Researcher: The target is a lipocalin/cytosolic fatty-acid binding domain-containing protein from Alphaproteobacteria, possibly just one domain: MRQLIWALIGVAALAGCAPEPSTSNLRDPKASISSASLFNAAKFGGTWQVVASGVPGCAGAQKWVWDGTGGYQVSGIDCAGVAKPLADRVVLTGPGGRLAARTGFNGEPIFVMWVDQDYRIAALGTPSGRWGMILSRQSPARPDLLKAAREVLDFNGYNLAKVSP

The starting binder is a nanobody: QLQLVESGGGLVQAGGSLRLSCTASGFSNSYGWFRQGPGKEREFVASILSSVSLTYYADSVKGRFTISRDNAKNTLYLQMNSLKSEDTAVYYCAAYPSGKYRSHSSPEGVAYWGKGTRVTVSS

Predicted complex (target, then binder):
């Protein structure tokens, strides 16, 4: 009577409409990407909240403790790629908010693409587009600041449908 | 429907300066300049995200060209300094869609094009 199991198994086995390969890329890697030209490393220090990322539902604090010269000790939640604990050293690699972690942030270069004038919100990403996130001093973020940060992600080639709270 | 009208093109000596303008009939949050030289493909020059005044430049023009926008006049500018013969091209104003996945440095990411204005740099 129930040959539907055989037919459903057959359809599943013939699923030629397999999901598109997850590009895992949240942005077009051929698109231009830039980092903040007037980045102040000391002002970027302190506590940030992840208010959006490529990992659905990933949220929490990141503490960026500035060492006074070349980098940060960063702890909290790592929403780059998968949600996981973050405890890593992040160093400046160039002007304009270009940074590198040892193992955090999916082992990818960190670009602070933009931080607002008062360092209340920032858009972070990586050239490969494998991750992207918005950091805010407040959670929830102010709607106007969140909109601006999302516009920066979009302008740097990020697919906003893939970057959510 | 957004219309874009460029002006300010012309003949200029190498080492000289020229300012291009682009007037838009409506609003976009982001704009760009592209150019097409003789026998070449259309290439990125500069772009601006208006709401935060964030700008990007092609390496070939960085330090010589400046993109800016006057929001009150809905006008985009390209200030071109230290011009070279390689800058000879038709220059196009571009507007990007908003709220969609985009590449701001690729012609395929552009929603609206101007008709272009010709710049000739003589030696």
């Amino acid at each position: 009577m129930r040959q539907l199991i055989w037919a459903l198994i057959g359809v599943a086995a013939l699923a030629g409409c397999a999901p598109e390969p997850s590009t895992s890329n949240l942005r077009d890697p051929k698109a231009s990407i830039s980092s903040a030209s007037l980045f102040n490393a000391a002002k970027f220090g302190g506590t940030w909240q992840v208010v959006a990322s490529g990992v659905p539902g990933c949220a929490g604090a990141q503490k960026w403790v500035w060492d006074g010269t070349g980098g940060y000790q960063v702890s909290g939640i790592d929403c780059a790629g998968v949600a996981k604990p973050l405890a890593d050293r992040v160093v400046l690699t160039g002007p304009g908010g270009r940074l590198a972690a040892r193992t955090g942030f999916n082992g990818e270069p960190i670009f602070v693409m933009w931080v607002d004038q008062d360092y209340r919100i920032a858009a972070l990403g990586t050239p490969s587009g494998r991750w992207g996130m918005i950091l805010s001093r407040q959670s929830p973020a102010r709607p106007d600041l969140l909109k601006a940060a999302r516009e920066v992600l979009d302008f740097n080639g990020y697919n906003l449908a893939k970057v959510s709270p | 429907q957004l219309q874009l009208v460029e002006s300010g093109g012309g003949l200029v000596q190498a080492g000289g300066s020229l300012r291009l303008s682009c007037t838009a009939s409506g609003f976009s949050n982001s704009y760009g300049w592209f150019r097409q030289g003789p026998g070449k493909e259309r290439e990125f020059v500069a772009s601006i995200l208006s709401s935060v005044s964030l700008t990007y430049y092609a390496d070939s023009v960085k330090g010589r060209f400046t993109i800016s926008r006057d929001n009150a006049k809905n006008t985009l500018y390209l200030q071109m300094n230290s011009l070279k013969s390689e800058d000879t091209a038709v220059y196009y104003c571009a507007a990007y869609p908003s709220g969609k996945y985009r590449s701001h440095s690729s012609p395929e990411g552009v929603a609206y094009w101007g008709k272009g204005t010709r710049v000739t740099v003589s030696s």

Where do they meet?

Modeller: Mainly at a target helix bearing Glu151, Val152, Phe155 and Asn156, with nearby loops and Trp114 contributing. Numbering is sequential along each chain, not by an antibody scheme. Structures and outcomes alike are computed predictions, not laboratory measurements.

Researcher: Each step swaps binder residues in the baseline, the best design so far. What does p.Ser47Asp do?

Modeller: Ser47 only grazes target Phe155. Predicted binding is essentially unchanged, so the baseline stays. Asp47 rests against the ring, but a carboxylate probably gains little from a nonpolar surface.

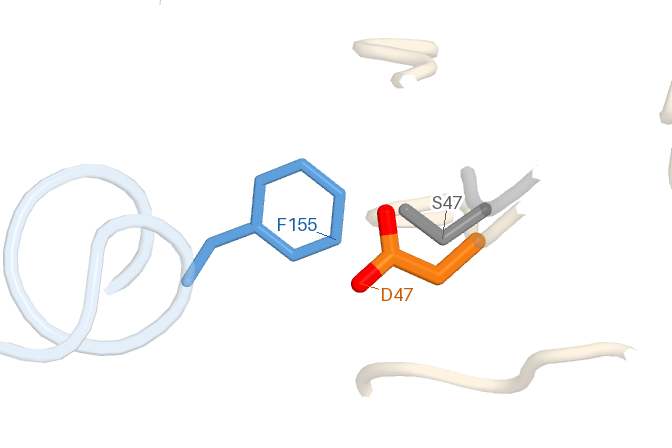
The swap p.Ser47Asp beside target Phe155, with the old side chain gray, the new one orange and target residues blue. Dashes in these pictures mark polar contacts in a single prediction; the text follows the consensus of the predictions, so the two can differ.

Researcher: And p.Ser103Pro with p.His104Ile?

Modeller: Ser103 touches target Ala31, and His104 touches target Ser32 and Phe155. The pair is predicted to destabilize the complex and is dropped. Both new residues keep the same partners, so the contacts don't explain the loss.

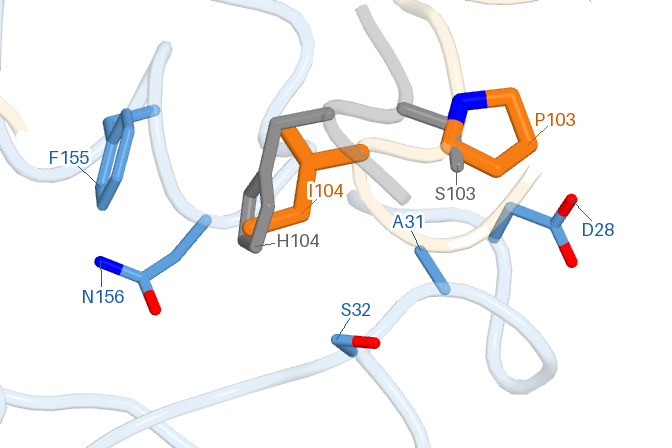
The swaps p.Ser103Pro and p.His104Ile near target Ala31, Ser32 and Phe155.

Researcher: What about p.Leu49Phe with p.Tyr96Thr?

Modeller: Leu49 lies against target Glu151, Val152 and Phe155, and Tyr96 also meets Phe155. This is a far poorer predicted binder and is discarded. It cannot be placed reliably on the target. Phenylalanine may crowd the helix, threonine may leave a gap, or both.

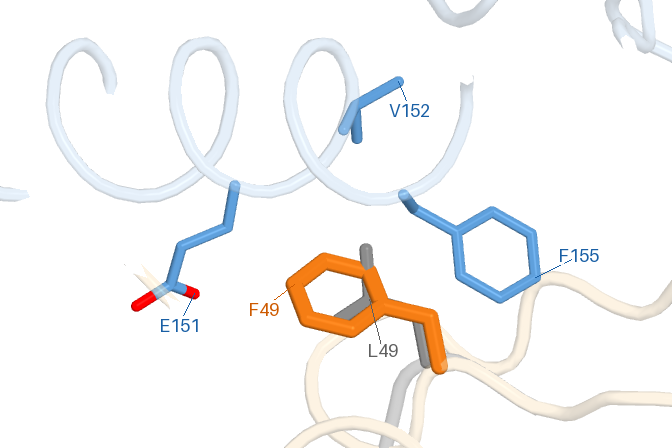
The swap p.Leu49Phe with target Glu151, Val152 and Phe155.

Researcher: How do p.Ile48Met and p.Leu49Trp fare?

Modeller: Ile48 just brushes target Phe155, while Leu49 sits on the helix. Together the swaps are predicted to destabilize the complex greatly, and neither is kept. Again no dependable arrangement emerges. Both aromatic replacements at 49 accompany large losses, suggesting limited room, though neither comes alone.

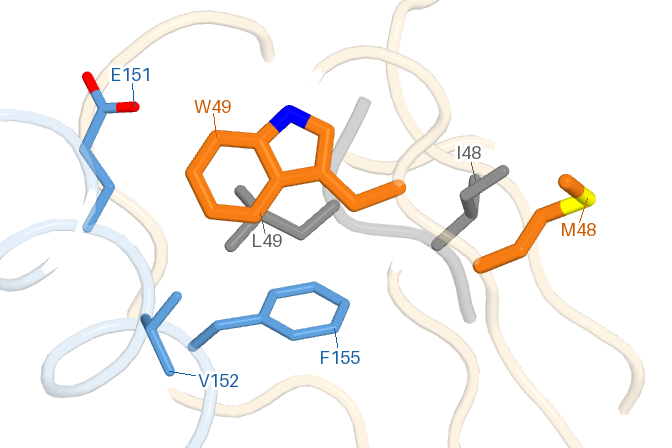
The swaps p.Ile48Met and p.Leu49Trp with target Glu151, Val152 and Phe155.

Researcher: What does p.Leu54Met do?

Modeller: Leu54 touches target Val152. The swap is predicted to stabilize the complex and enters the baseline. Met54 reaches both Val152 and Phe155, probably because its longer, flexible chain follows this hydrophobic surface. Binder Tyr56 also gains packing on target Ser32 and Ile33 and a hydrogen bond to the Ser34 backbone, while binder Ser105 loses one to target Ser32.

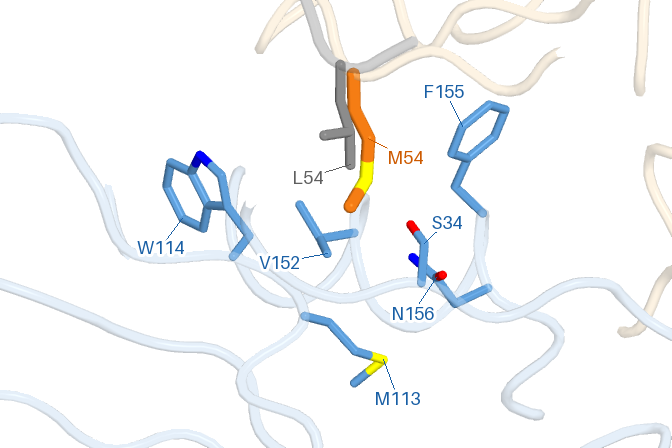
The swap p.Leu54Met among target residues including Trp114, Val152 and Phe155.

Researcher: And p.Tyr101Gly with p.His104Ala?

Modeller: Tyr101 lies against target Arg27, Asp28 and Gly157 through Asn159, hydrogen-bonding to the backbone of Arg27 and Asp28. His104 touches target Ser32 and Phe155 and bonds to the latter's backbone. The result is a better predicted binder and becomes the baseline. Gly101 makes a backbone-to-backbone hydrogen bond with target Tyr158, and Ala104 still touches Phe155. Smaller residues may let the binder loop settle closer, but neither swap can be credited alone.

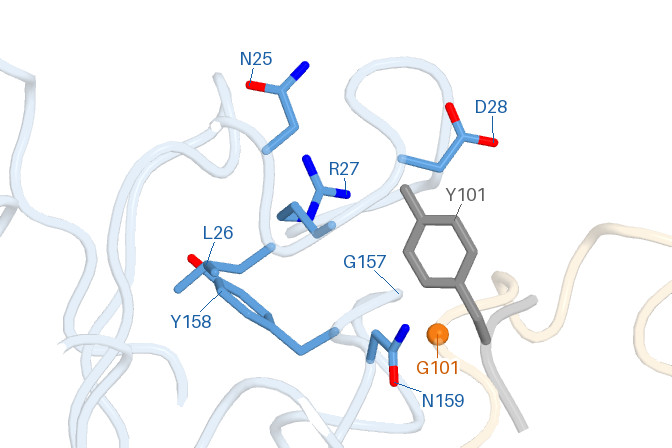
The swap p.Tyr101Gly near target Arg27, Asp28 and Tyr158.

Researcher: What about p.Ser106Asp?

Modeller: Ser106 has no consistent partner on the target. The swap is predicted to stabilize the complex and is carried forward. Asp106 has no such partner either, and binder Ala104 loses its contact with target Phe155, so the contacts leave this gain unexplained.

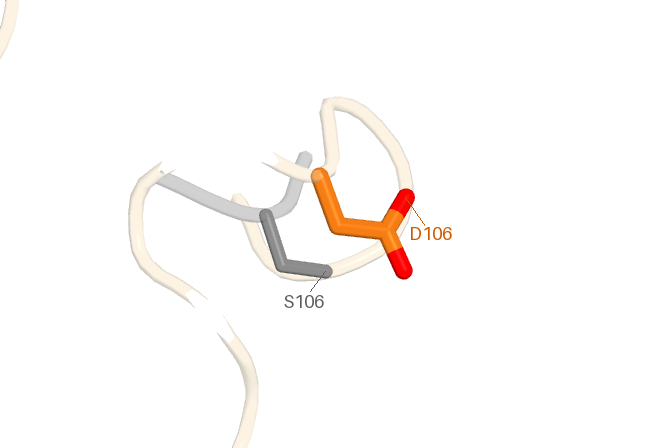
The swap p.Ser106Asp, with no target residue close enough to draw.

Researcher: How does p.Ser30Lys fare?

Modeller: Ser30 rests on target Phe155. Predicted stability is about level, so serine stays. The lysine keeps that contact and forms a salt bridge with target Asp154, amid small shifts elsewhere. The cost of pulling water from both charges may cancel their attraction.

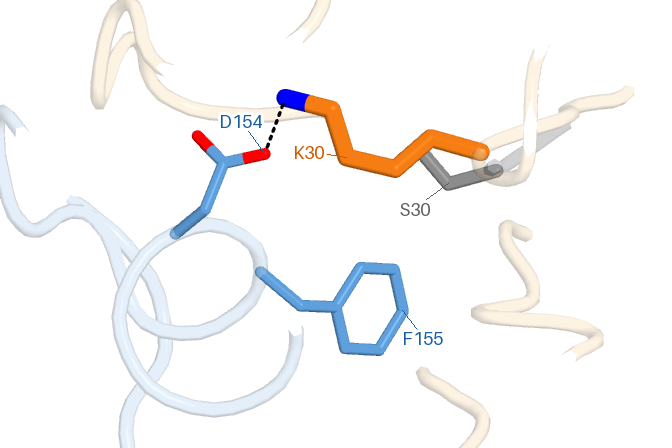
The swap p.Ser30Lys beside target Asp154 and Phe155.

Researcher: And p.Ser30Asp with p.Ser103Thr?

Modeller: These serines touch target Phe155 and Ala31, respectively. The pair makes a far poorer predicted binder and is dropped. Asp30 has no lasting target contact, while Thr103 stays on Ala31. Repulsion from target Asp154 is plausible, but threonine's branching could also disturb the binder loop.

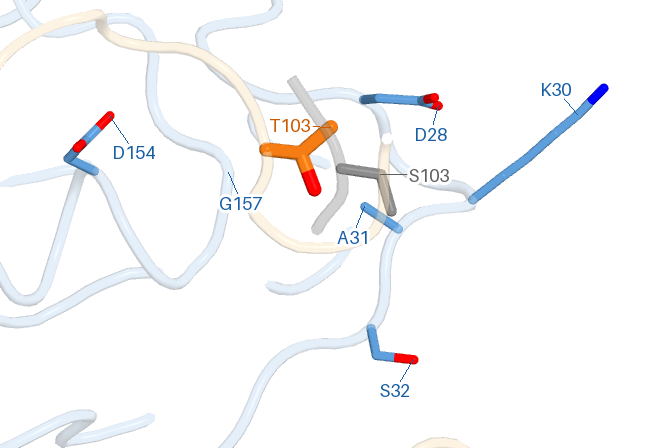
The swap p.Ser103Thr near target Asp28, Ala31 and Ser32.

Researcher: What do p.Asn29Ser and p.Ala104Val do?

Modeller: Asn29 touches target Glu151, and Ala104 now lacks a regular partner. This step is predicted to stabilize the complex, and both swaps join the baseline. Ser29 stays on Glu151, and Val104 reaches target Phe155. Binder Val52 adds contact with target Val152, and the binder's Gly101 backbone bonds to target Asp154. Better hydrophobic cover of Phe155 may help, although the two swaps' effects can't be separated.

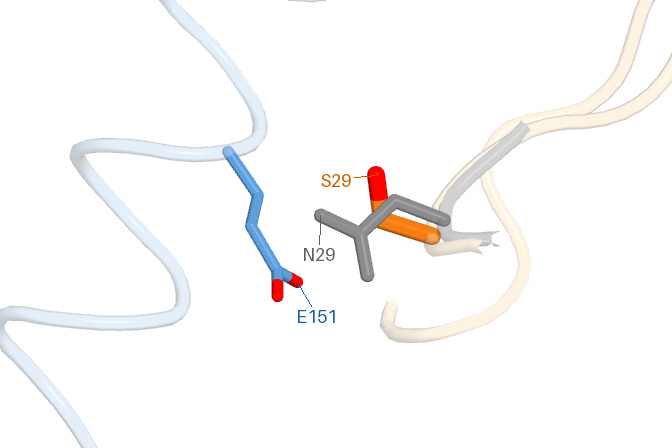
The swap p.Asn29Ser beside target Glu151.

Researcher: What about p.Ser50Val with p.Lys100Leu?

Modeller: Ser50 makes no persistent contact, and Lys100 only skims target Asp154, Tyr158 and Asn159. Predicted binding hardly moves, so the baseline stands. Val50 remains unengaged, and Leu100 bonds to Asp154 through its backbone. Binder Gly99 loses its backbone bond with target Leu160, so gains and losses may balance.

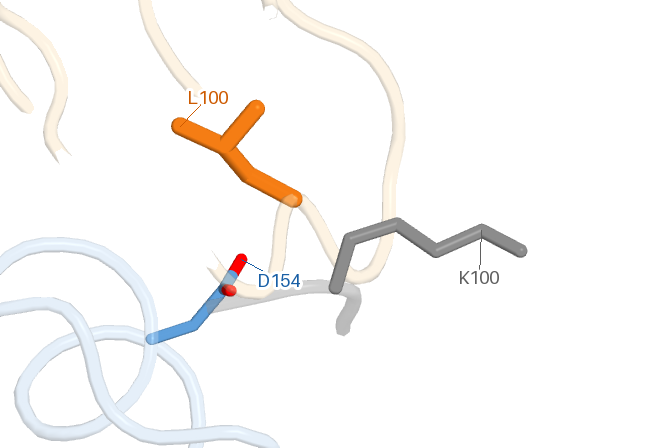
The swap p.Lys100Leu beside target Asp154.

Researcher: And p.Ser30Lys with p.Tyr31Met?

Modeller: Ser30 meets target Phe155, while Tyr31 has no regular target partner. This is a comparable predicted binder and isn't adopted. The lysine again bridges to target Asp154, apparently with little net benefit, and Met31 finds no partner.

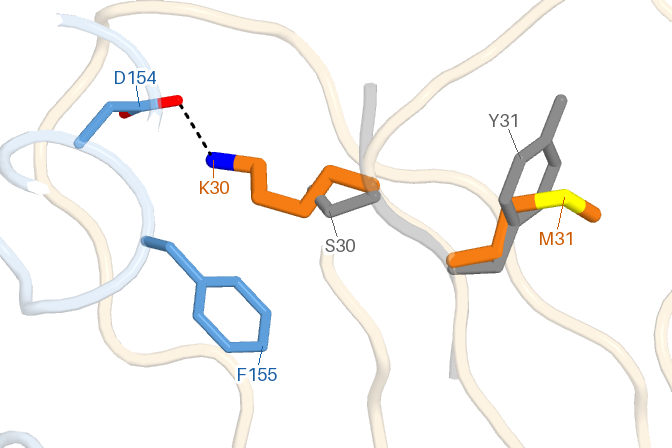
The swaps p.Ser30Lys and p.Tyr31Met with target Asp154 and Phe155.

Researcher: How do p.Val52Leu and p.Ser103Met fare?

Modeller: Val52 sits against target Trp114 and Val152, and Ser103 against target Ala31. The pair is predicted to destabilize the complex greatly and is discarded. Leu52 keeps Trp114 but loses Val152, and Met103 touches target Lys30 as well as Ala31. A new salt bridge from binder Arg102 to target Asp154 doesn't compensate. Either larger side chain may distort the fit.

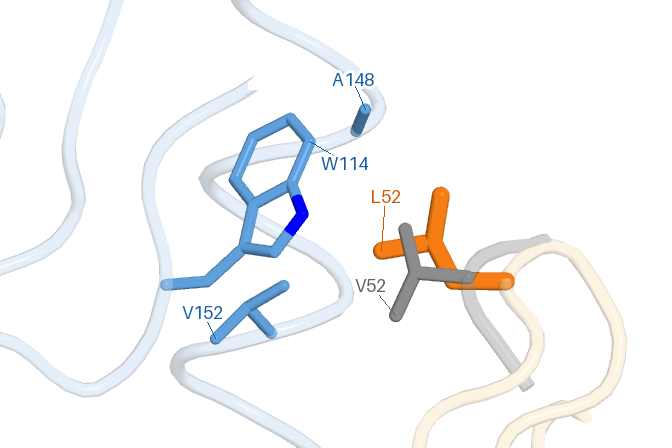
The swap p.Val52Leu with target Trp114, Ala148 and Val152.

Researcher: What does p.Ser30Lys do alone on this baseline?

Modeller: Ser30 still touches target Phe155. Predicted stability is much the same, and serine is retained. The salt bridge to target Asp154 returns, perhaps offset as binder Gly101 loses its bond to that residue and binder Val52 leaves target Val152.

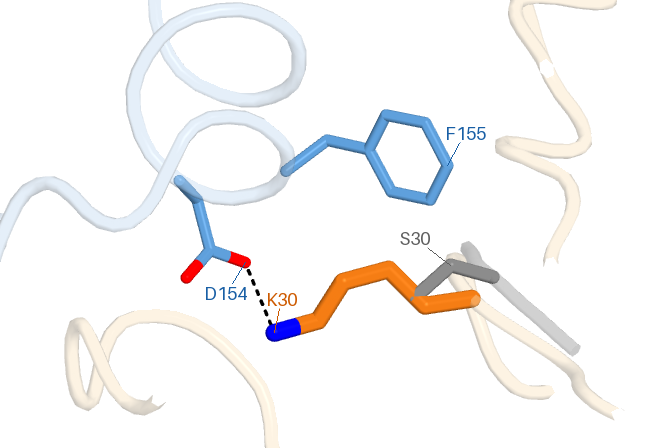
The swap p.Ser30Lys with target Asp154 and Phe155.

Researcher: And p.Ser30Lys together with p.Lys100Leu?

Modeller: Ser30 rests on target Phe155, and Lys100 grazes target Asp154, Tyr158 and Asn159. The design is neither a better nor a poorer predicted binder, so the baseline holds. Leu100 stays equally marginal, and the new lysine's salt bridge to Asp154 again seems to add little.

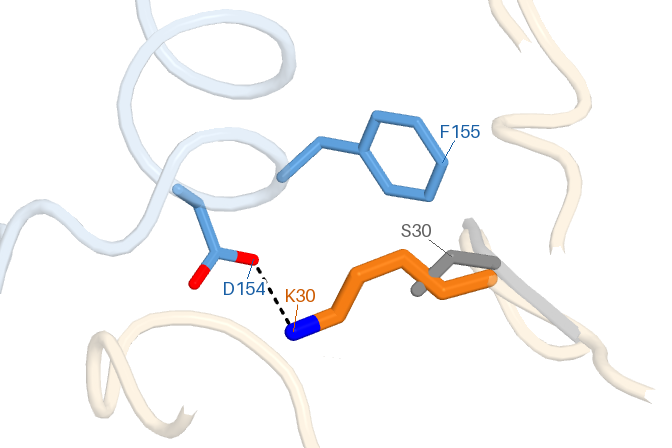
The swap p.Ser30Lys next to target Asp154 and Phe155.

Researcher: Which design is best overall?

Modeller: The one carrying p.Asn29Ser, p.Leu54Met, p.Tyr101Gly, p.His104Val and p.Ser106Asp. It is a far better predicted binder than the start, with a confidently modelled interface: QLQLVESGGGLVQAGGSLRLSCTASGFSSSYGWFRQGPGKEREFVASILSSVSMTYYADSVKGRFTISRDNAKNTLYLQMNSLKSEDTAVYYCAAYPSGKGRSVSDPEGVAYWGKGTRVTVSS

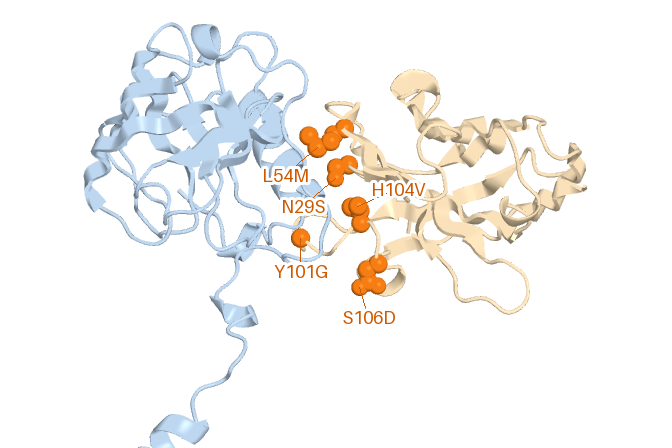
The whole final complex, with the target pale blue, the binder pale orange and side chains that differ from the start as orange spheres.

Researcher: What does this target want from a binder?

Modeller: The predictions favor moderately sized hydrophobic side chains around target Val152 and Phe155: binder Leu49, Met54 and Val104, with Val52 extending to target Trp114. Polar contacts frame that patch, with binder Ser51 hydrogen-bonding to target Glu151 and binder Tyr56 to target Ser34 and Asn156. Glycines at binder 99 and 101 offer backbone bonds to target Asp154, and aspartate is favored at 106 for reasons unclear.

They disfavor designs with an aromatic at binder 49, aspartate at 30, leucine at 52, threonine at 96 or something larger than serine at 103, though all these warnings come from paired swaps. An added salt bridge from binder 30 to target Asp154 brings no clear predicted gain, so close fit appears to matter more than extra contacts.